Client: The target is an HdeA/HdeB family protein with this sequence: MSFFRKLLVFSLLVAPLTTAHASEIIGQGTTRCEKFLKLTELNDQVEDTFMNWAEGYVSGLAFDRSAHGVEVDASIFLFHYSYDKEKIRQFCQRSPQSSYKDAVHHTLLELLQDQGADIGKDEQFKLH

The starting design is an 84-residue minibinder: MGIVEELYEELVEELKDFPDLLEETKEYVEDAETEEEFEQALKQIMVAAGYRASKNGDEEARKVLLKNYKKFKKEIKKWKKENA

The two are predicted to dock like this:
């Protein structure tokens, strides 16, 4: 009996650890910053499509954090649209090999901290 | 008068200098049939209008909407805690 229960617990612990990685990101968020900067250099309409992707990403992140008991107000990102757009561009200029998703995530974290939000100590939410 | 109605009346007063936005706000919330529907509609229009104001560089409207949105969130959270 003891051996059988130990096997069940061990099996459960192994499965989650081997597959626990970040969800696959699709769409414009996978674009490298250097390409993003080139695509949007003289085309505000293309940049607006990237901002639409950013809105979806931020909303999804807020939903995910809420499910883990961390309140994140994604709407603050929308209230600061022009500021966020400029901050994303500045991040991409400093980090051309990063992804557009990384730029959006970084910008959201900075904005939330500037607004006095308690973003907790969640390492997956923290900026890297 | 409930807390959501109070917050709505404060927003309406502050939107007097923005007549198109005031009218849009009133139209967006008019079809709400329950307090929960009204609360969600008011939240949604503040965010949508604040987003549009920010995108268009209308800083006066953006600041008014953001201030009222922050107050709305704070007061709704307080009310729900006190009435839990």
């Amino acid at each position: 009996m003891s051996f059988f229960r130990k096997l069940l617990v061990f099996s459960l612990l192994v499965a989650p650890l081997t597959t626990a990685h970040a969800s696959e990101i699709i769409g414009q968020g996978t674009t490298r910053c250097e390409k993003f900067l080139k695509l949007t250099e003289l085309n505000d309409q293309v940049e607006d499509t990237f901002m639409n992707w950013a809105e979806g990403y931020v909303s999804g992140l807020a939903f995910d954090r809420s499910a883990h008991g961390v309140e994140v107000d994604a709407s603050i990102f929308l209230f600061h649209y022009s500021y966020d757009k400029e901050k994303i561009r500045q991040f991409c200029q400093r980090s051309p090999q990063s992804s557009y998703k990384d730029a959006v995530h970084h910008t959201l974290l900075e904005l939330l901290q500037d607004q006095g939000a308690d973003i907790g100590k969640d390492e997956q939410f923290k900026l890297h | 008068m409930g807390i959501v109605e109070e917050l709505y009346e404060e927003l309406v007063e502050e939107l007097k200098d923005f007549p198109d936005l005031l009218e849009e706000t009133k139209e967006y919330v008019e079809d709400a049939e329950t307090e929960e529907e009204f609360e969600q509609a008011l939240k949604q229009i503040m965010v949508a209008a604040g987003y549009r104001a920010s995108k268009n560089g209308d800083e006066e409207a953006r600041k008014v909407l953001l201030k009222n949105y922050k107050k709305f969130k704070k007061e709704i959270k307080k009310w729900k805690k006190e009435n839990a």

Where do they meet?

Consultant: Binder helices 3 and 4 lie against a mostly helical stretch of the target, S75 to S82, which includes L78, F79, H80 and Y81. Target E71, D73 and Q115 add polar contacts. All structures and binding changes here are computed, and none is confirmed by measurement. Each candidate is compared with the reference, the best design so far.

Client: What does S54A do? Binder S54 hydrogen-bonds to the backbone of target F79, Y81 and S82.

Consultant: Predicted affinity is about unchanged, so the reference stays. A54 keeps only a contact with F79. A new salt bridge from binder K73 to target E71 may offset the lost bonds.

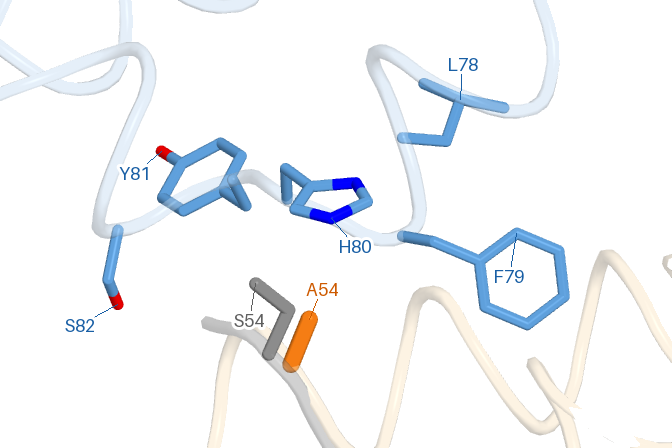
S54A beside target L78 to S82, with the old side chain gray, the new one orange and target residues blue. Dashes in these pictures mark polar contacts in a single prediction; the text goes by what most predictions agree on, which may be fewer bonds.

Client: And L66H? The leucine rests against target F79 and H80.

Consultant: Predicted affinity decreases sharply, and the binder cannot be placed reliably. Histidine may be too polar for this patch.

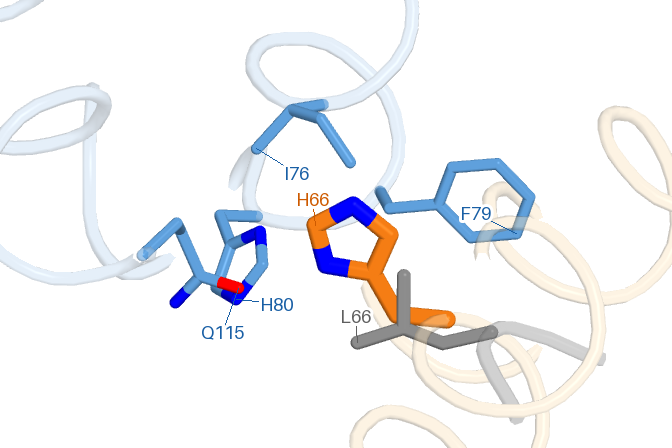
L66H laid onto the earlier pose, near target I76, F79, H80 and Q115.

Client: Binder K70 hydrogen-bonds to target Q115. What about K70Y?

Consultant: This candidate is predicted to bind more weakly. Tyrosine touches target I76 instead, which apparently does not repay the lost bond.

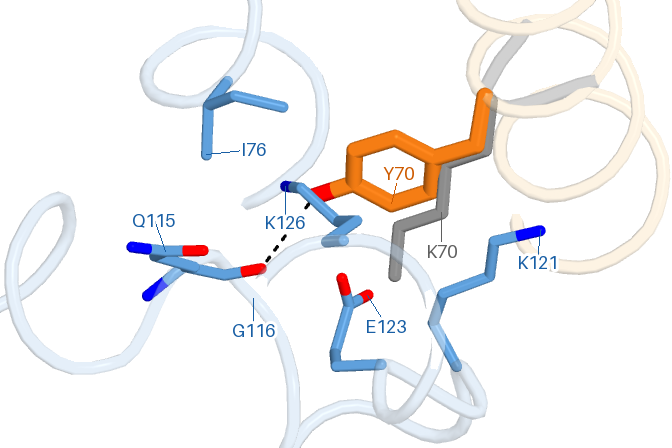
K70Y near target I76 and Q115, with the old binder laid onto the new pose.

Client: How does V47P fare? The valine sits against target S75 and F79.

Consultant: Predicted affinity holds roughly level, and valine stays. Proline keeps both contacts, perhaps because it is similarly compact, although binder S54 and R62 lose their bonds to the F79 backbone.

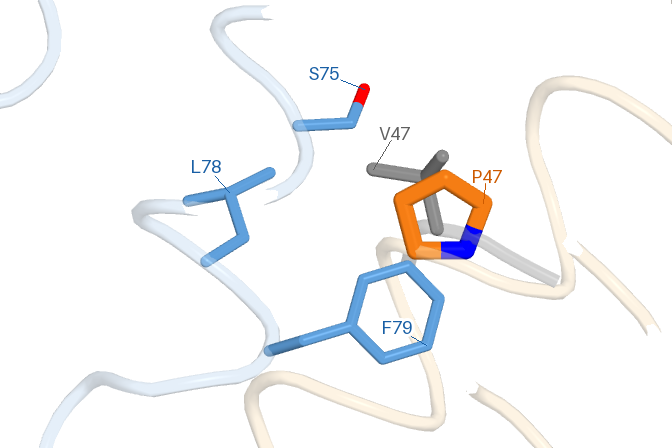
V47P beside target S75, L78 and F79.

Client: Binder K73 forms a salt bridge with target D73. What happens with K73Y?

Consultant: There is a large decrease in predicted affinity. The ring lies against target E71 and D73, but these acids probably need a positive partner.

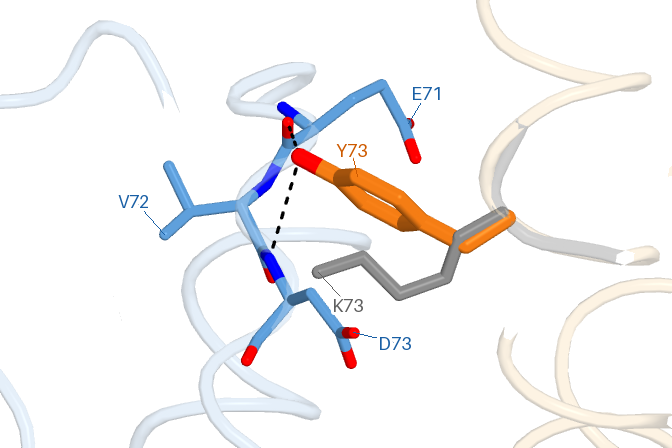
K73Y near target E71 and D73, with the old binder laid onto the new pose.

Client: What about V47M, at the valine touching target S75 and F79?

Consultant: It is predicted to bind far more weakly, with no dependable arrangement of the complex. Methionine may be too long for the space.

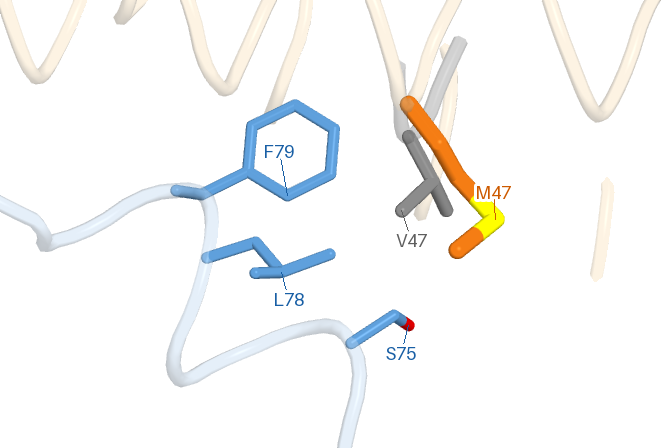
V47M with target S75, L78 and F79.

Client: And L66Y, replacing the leucine on target F79 and H80?

Consultant: Predicted affinity increases, making this the reference. Y66 keeps both contacts and hydrogen-bonds to target Q115, while binder K70 loses its own bond there. A large ring with a polar tip seems to suit both the aromatic patch and its edge.

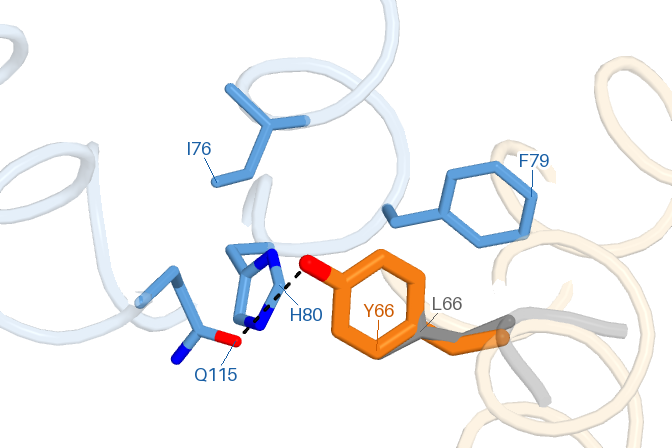
L66Y among target I76, F79, H80 and Q115.

Client: With Y66 in place, what does V47Q do to the valine's contact with target S75 and F79?

Consultant: Predicted affinity decreases steeply. Glutamine touches target L78 instead, and binder Y66 and Y69 lose their hydrogen bonds to target Q115 and D73. A longer side chain here may unsettle the wider interface.

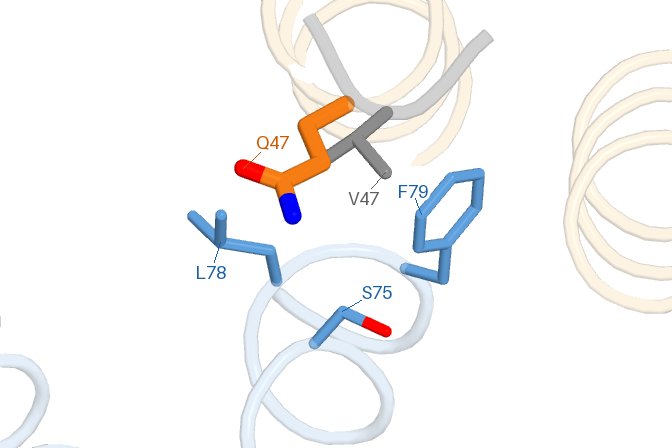
V47Q near target S75, L78 and F79.

Client: What about S54T? The serine still bonds to the backbone of target F79, Y81 and S82.

Consultant: The candidate is predicted to bind much more weakly, and its placement is uncertain. Since alanine is tolerated in the starting design, crowding by threonine's extra methyl group is a plausible cause.

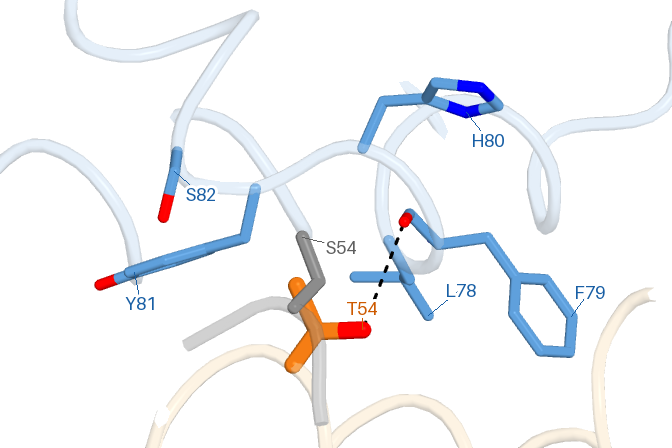
S54T alongside target L78 to S82.

Client: Binder Y69 contacts target D73, S75 and F79, with a hydrogen bond to D73. How does Y69K do?

Consultant: Predicted affinity decreases greatly. Lysine forms a salt bridge with D73, bonds to S75 and touches F79, but binder K77 loses its salt bridge to target E71. A flexible chain probably cannot replace the ring's broad surface.

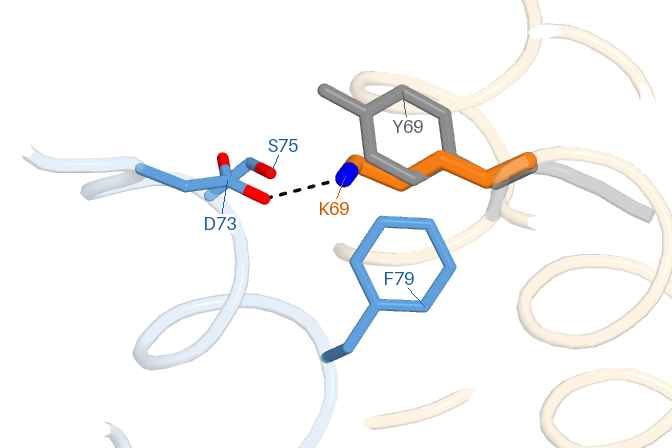
Y69K beside target D73, S75 and F79.

Client: And R62W? The arginine hydrogen-bonds to the backbone of target F79.

Consultant: Far weaker binding is predicted, with no trustworthy pose. The rigid, bulky ring may be unable to fit while supplying that bond.

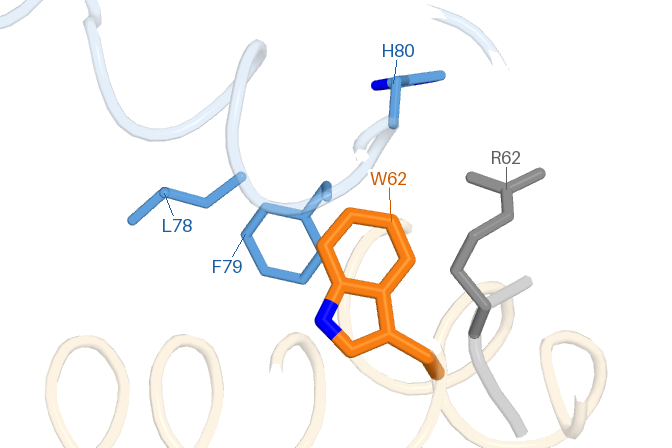
R62W laid onto the earlier pose, near target L78, F79 and H80.

Client: In the reference, binder Y51 bonds to target E55 and lies against L78 and Y81. What does Y51E change?

Consultant: Predicted affinity barely moves, so tyrosine stays. Glutamate retains the L78 and Y81 contacts but puts a like charge near E55. A new bond from binder R62 to target H80 may compensate.

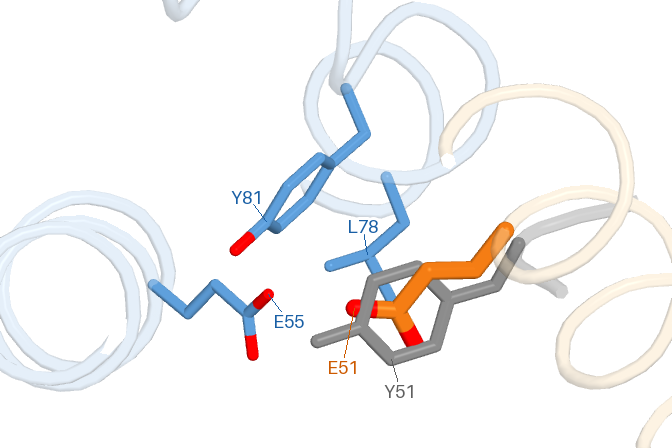
Y51E with target E55, L78 and Y81.

Client: Binder K55 leans on target Y81. What about K55M?

Consultant: Predicted affinity decreases markedly, and no reliable pose emerges. The lost charge may matter, but the Y81 contact alone does not explain this.

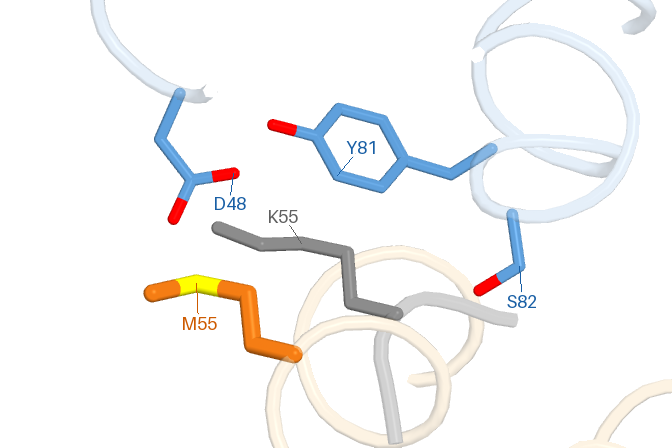
K55M near target D48, Y81 and S82.

Client: What does Y66W do? The tyrosine touches target F79 and H80 and bonds to Q115.

Consultant: This candidate is predicted to bind more tightly and becomes the reference. Tryptophan preserves those interactions and reaches target I76, while binder R62 gains a bond to H80. The larger ring likely covers more hydrophobic surface.

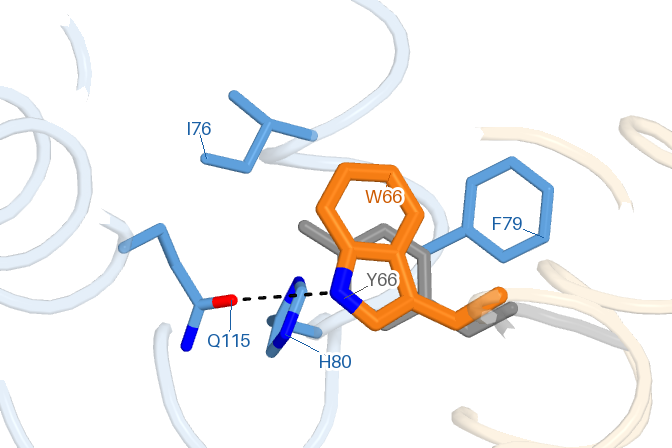
Y66W among target I76, F79, H80 and Q115.

Client: Binder R62 now bonds to target H80 and the F79 backbone. How about R62H?

Consultant: Predicted affinity decreases. Histidine keeps both bonds, but binder Y51 loses contact with target E55, and binder S54 loses its bond to F79. The shorter side chain may shift how the binder sits.

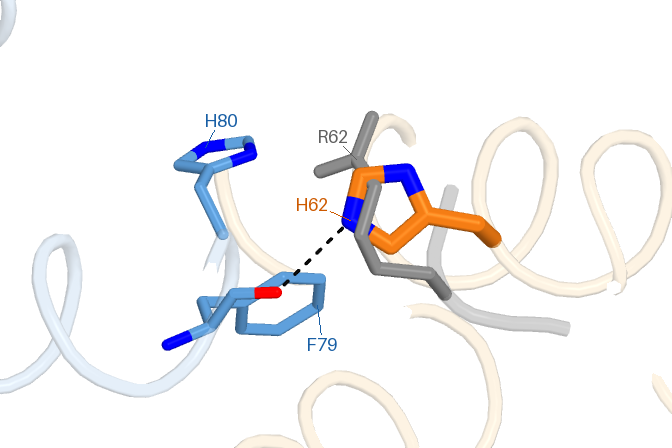
R62H beside target F79 and H80.

Client: And K77R, where the lysine forms a salt bridge with target E71?

Consultant: Predicted affinity is essentially the same, and lysine stays. Arginine makes the same bridge, so either positive residue seems adequate.

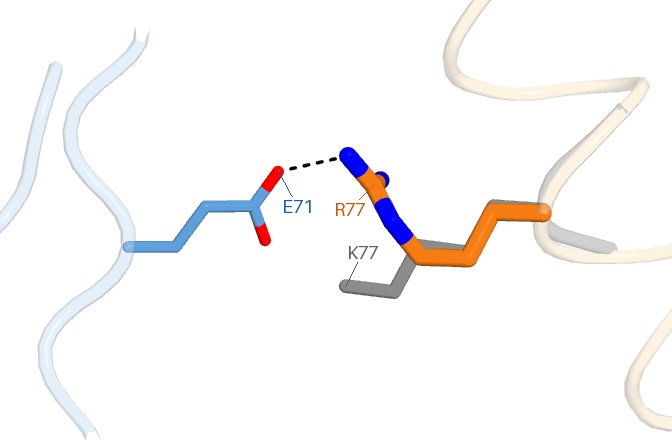
K77R with target E71.

Client: What about Y51R? The tyrosine still bonds to target E55 and contacts L78 and Y81.

Consultant: Predicted affinity increases, and the mutation is kept. Arginine retains the packing, forms a salt bridge with E55 and hydrogen-bonds to target N52. Binder K55 also gains a salt bridge to target D48. Positive charge probably complements this acidic edge.

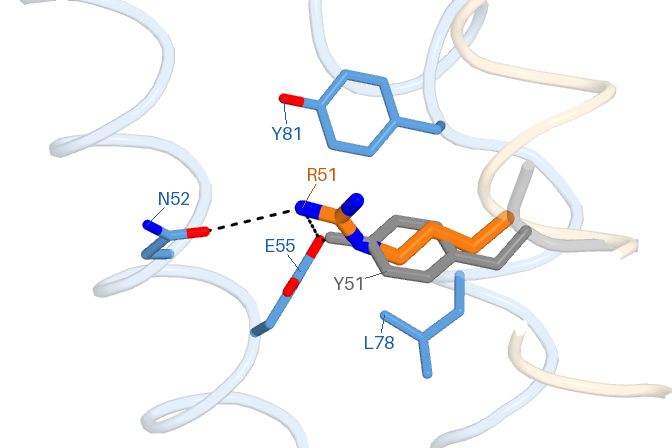
Y51R beside target N52, E55, L78 and Y81.

Client: Which design is best overall?

Consultant: The one carrying Y51R and L66W, the latter reached through tyrosine. It is predicted to bind far more tightly than the start, with a confidently modelled interface.

Its sequence is: MGIVEELYEELVEELKDFPDLLEETKEYVEDAETEEEFEQALKQIMVAAGRRASKNGDEEARKVLWKNYKKFKKEIKKWKKENA

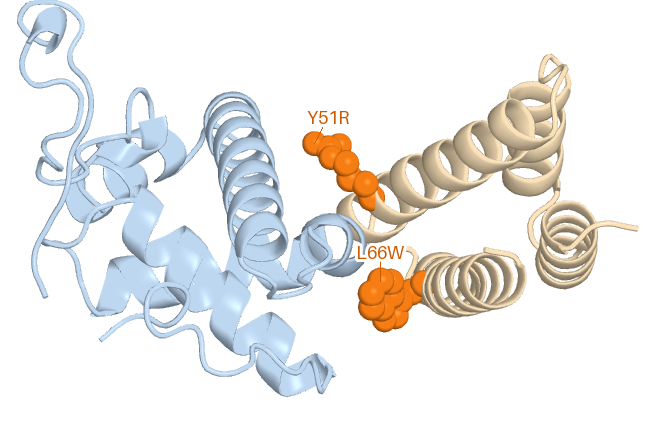
The final complex, with the target pale blue, the binder pale orange and side chains that differ from the start as orange spheres.

Client: What does this target want from a binder?

Consultant: The predictions favor close packing around target F79, flanked by positive charges. On the binder, position 66 does best with a large aromatic that can also hydrogen-bond to target Q115, and position 69 with tyrosine over lysine. Binder R51, K55 and K73 pair with target E55, D48 and D73, respectively. Binder S54 and R62 bond to the target backbone, though alanine is tolerated at 54, and position 47 favors a compact side chain.

The predictions argue against longer residues at binder position 47, threonine at 54, histidine at 66, rings at 62 or 70, and the uncharged replacements tried at 55 and 73.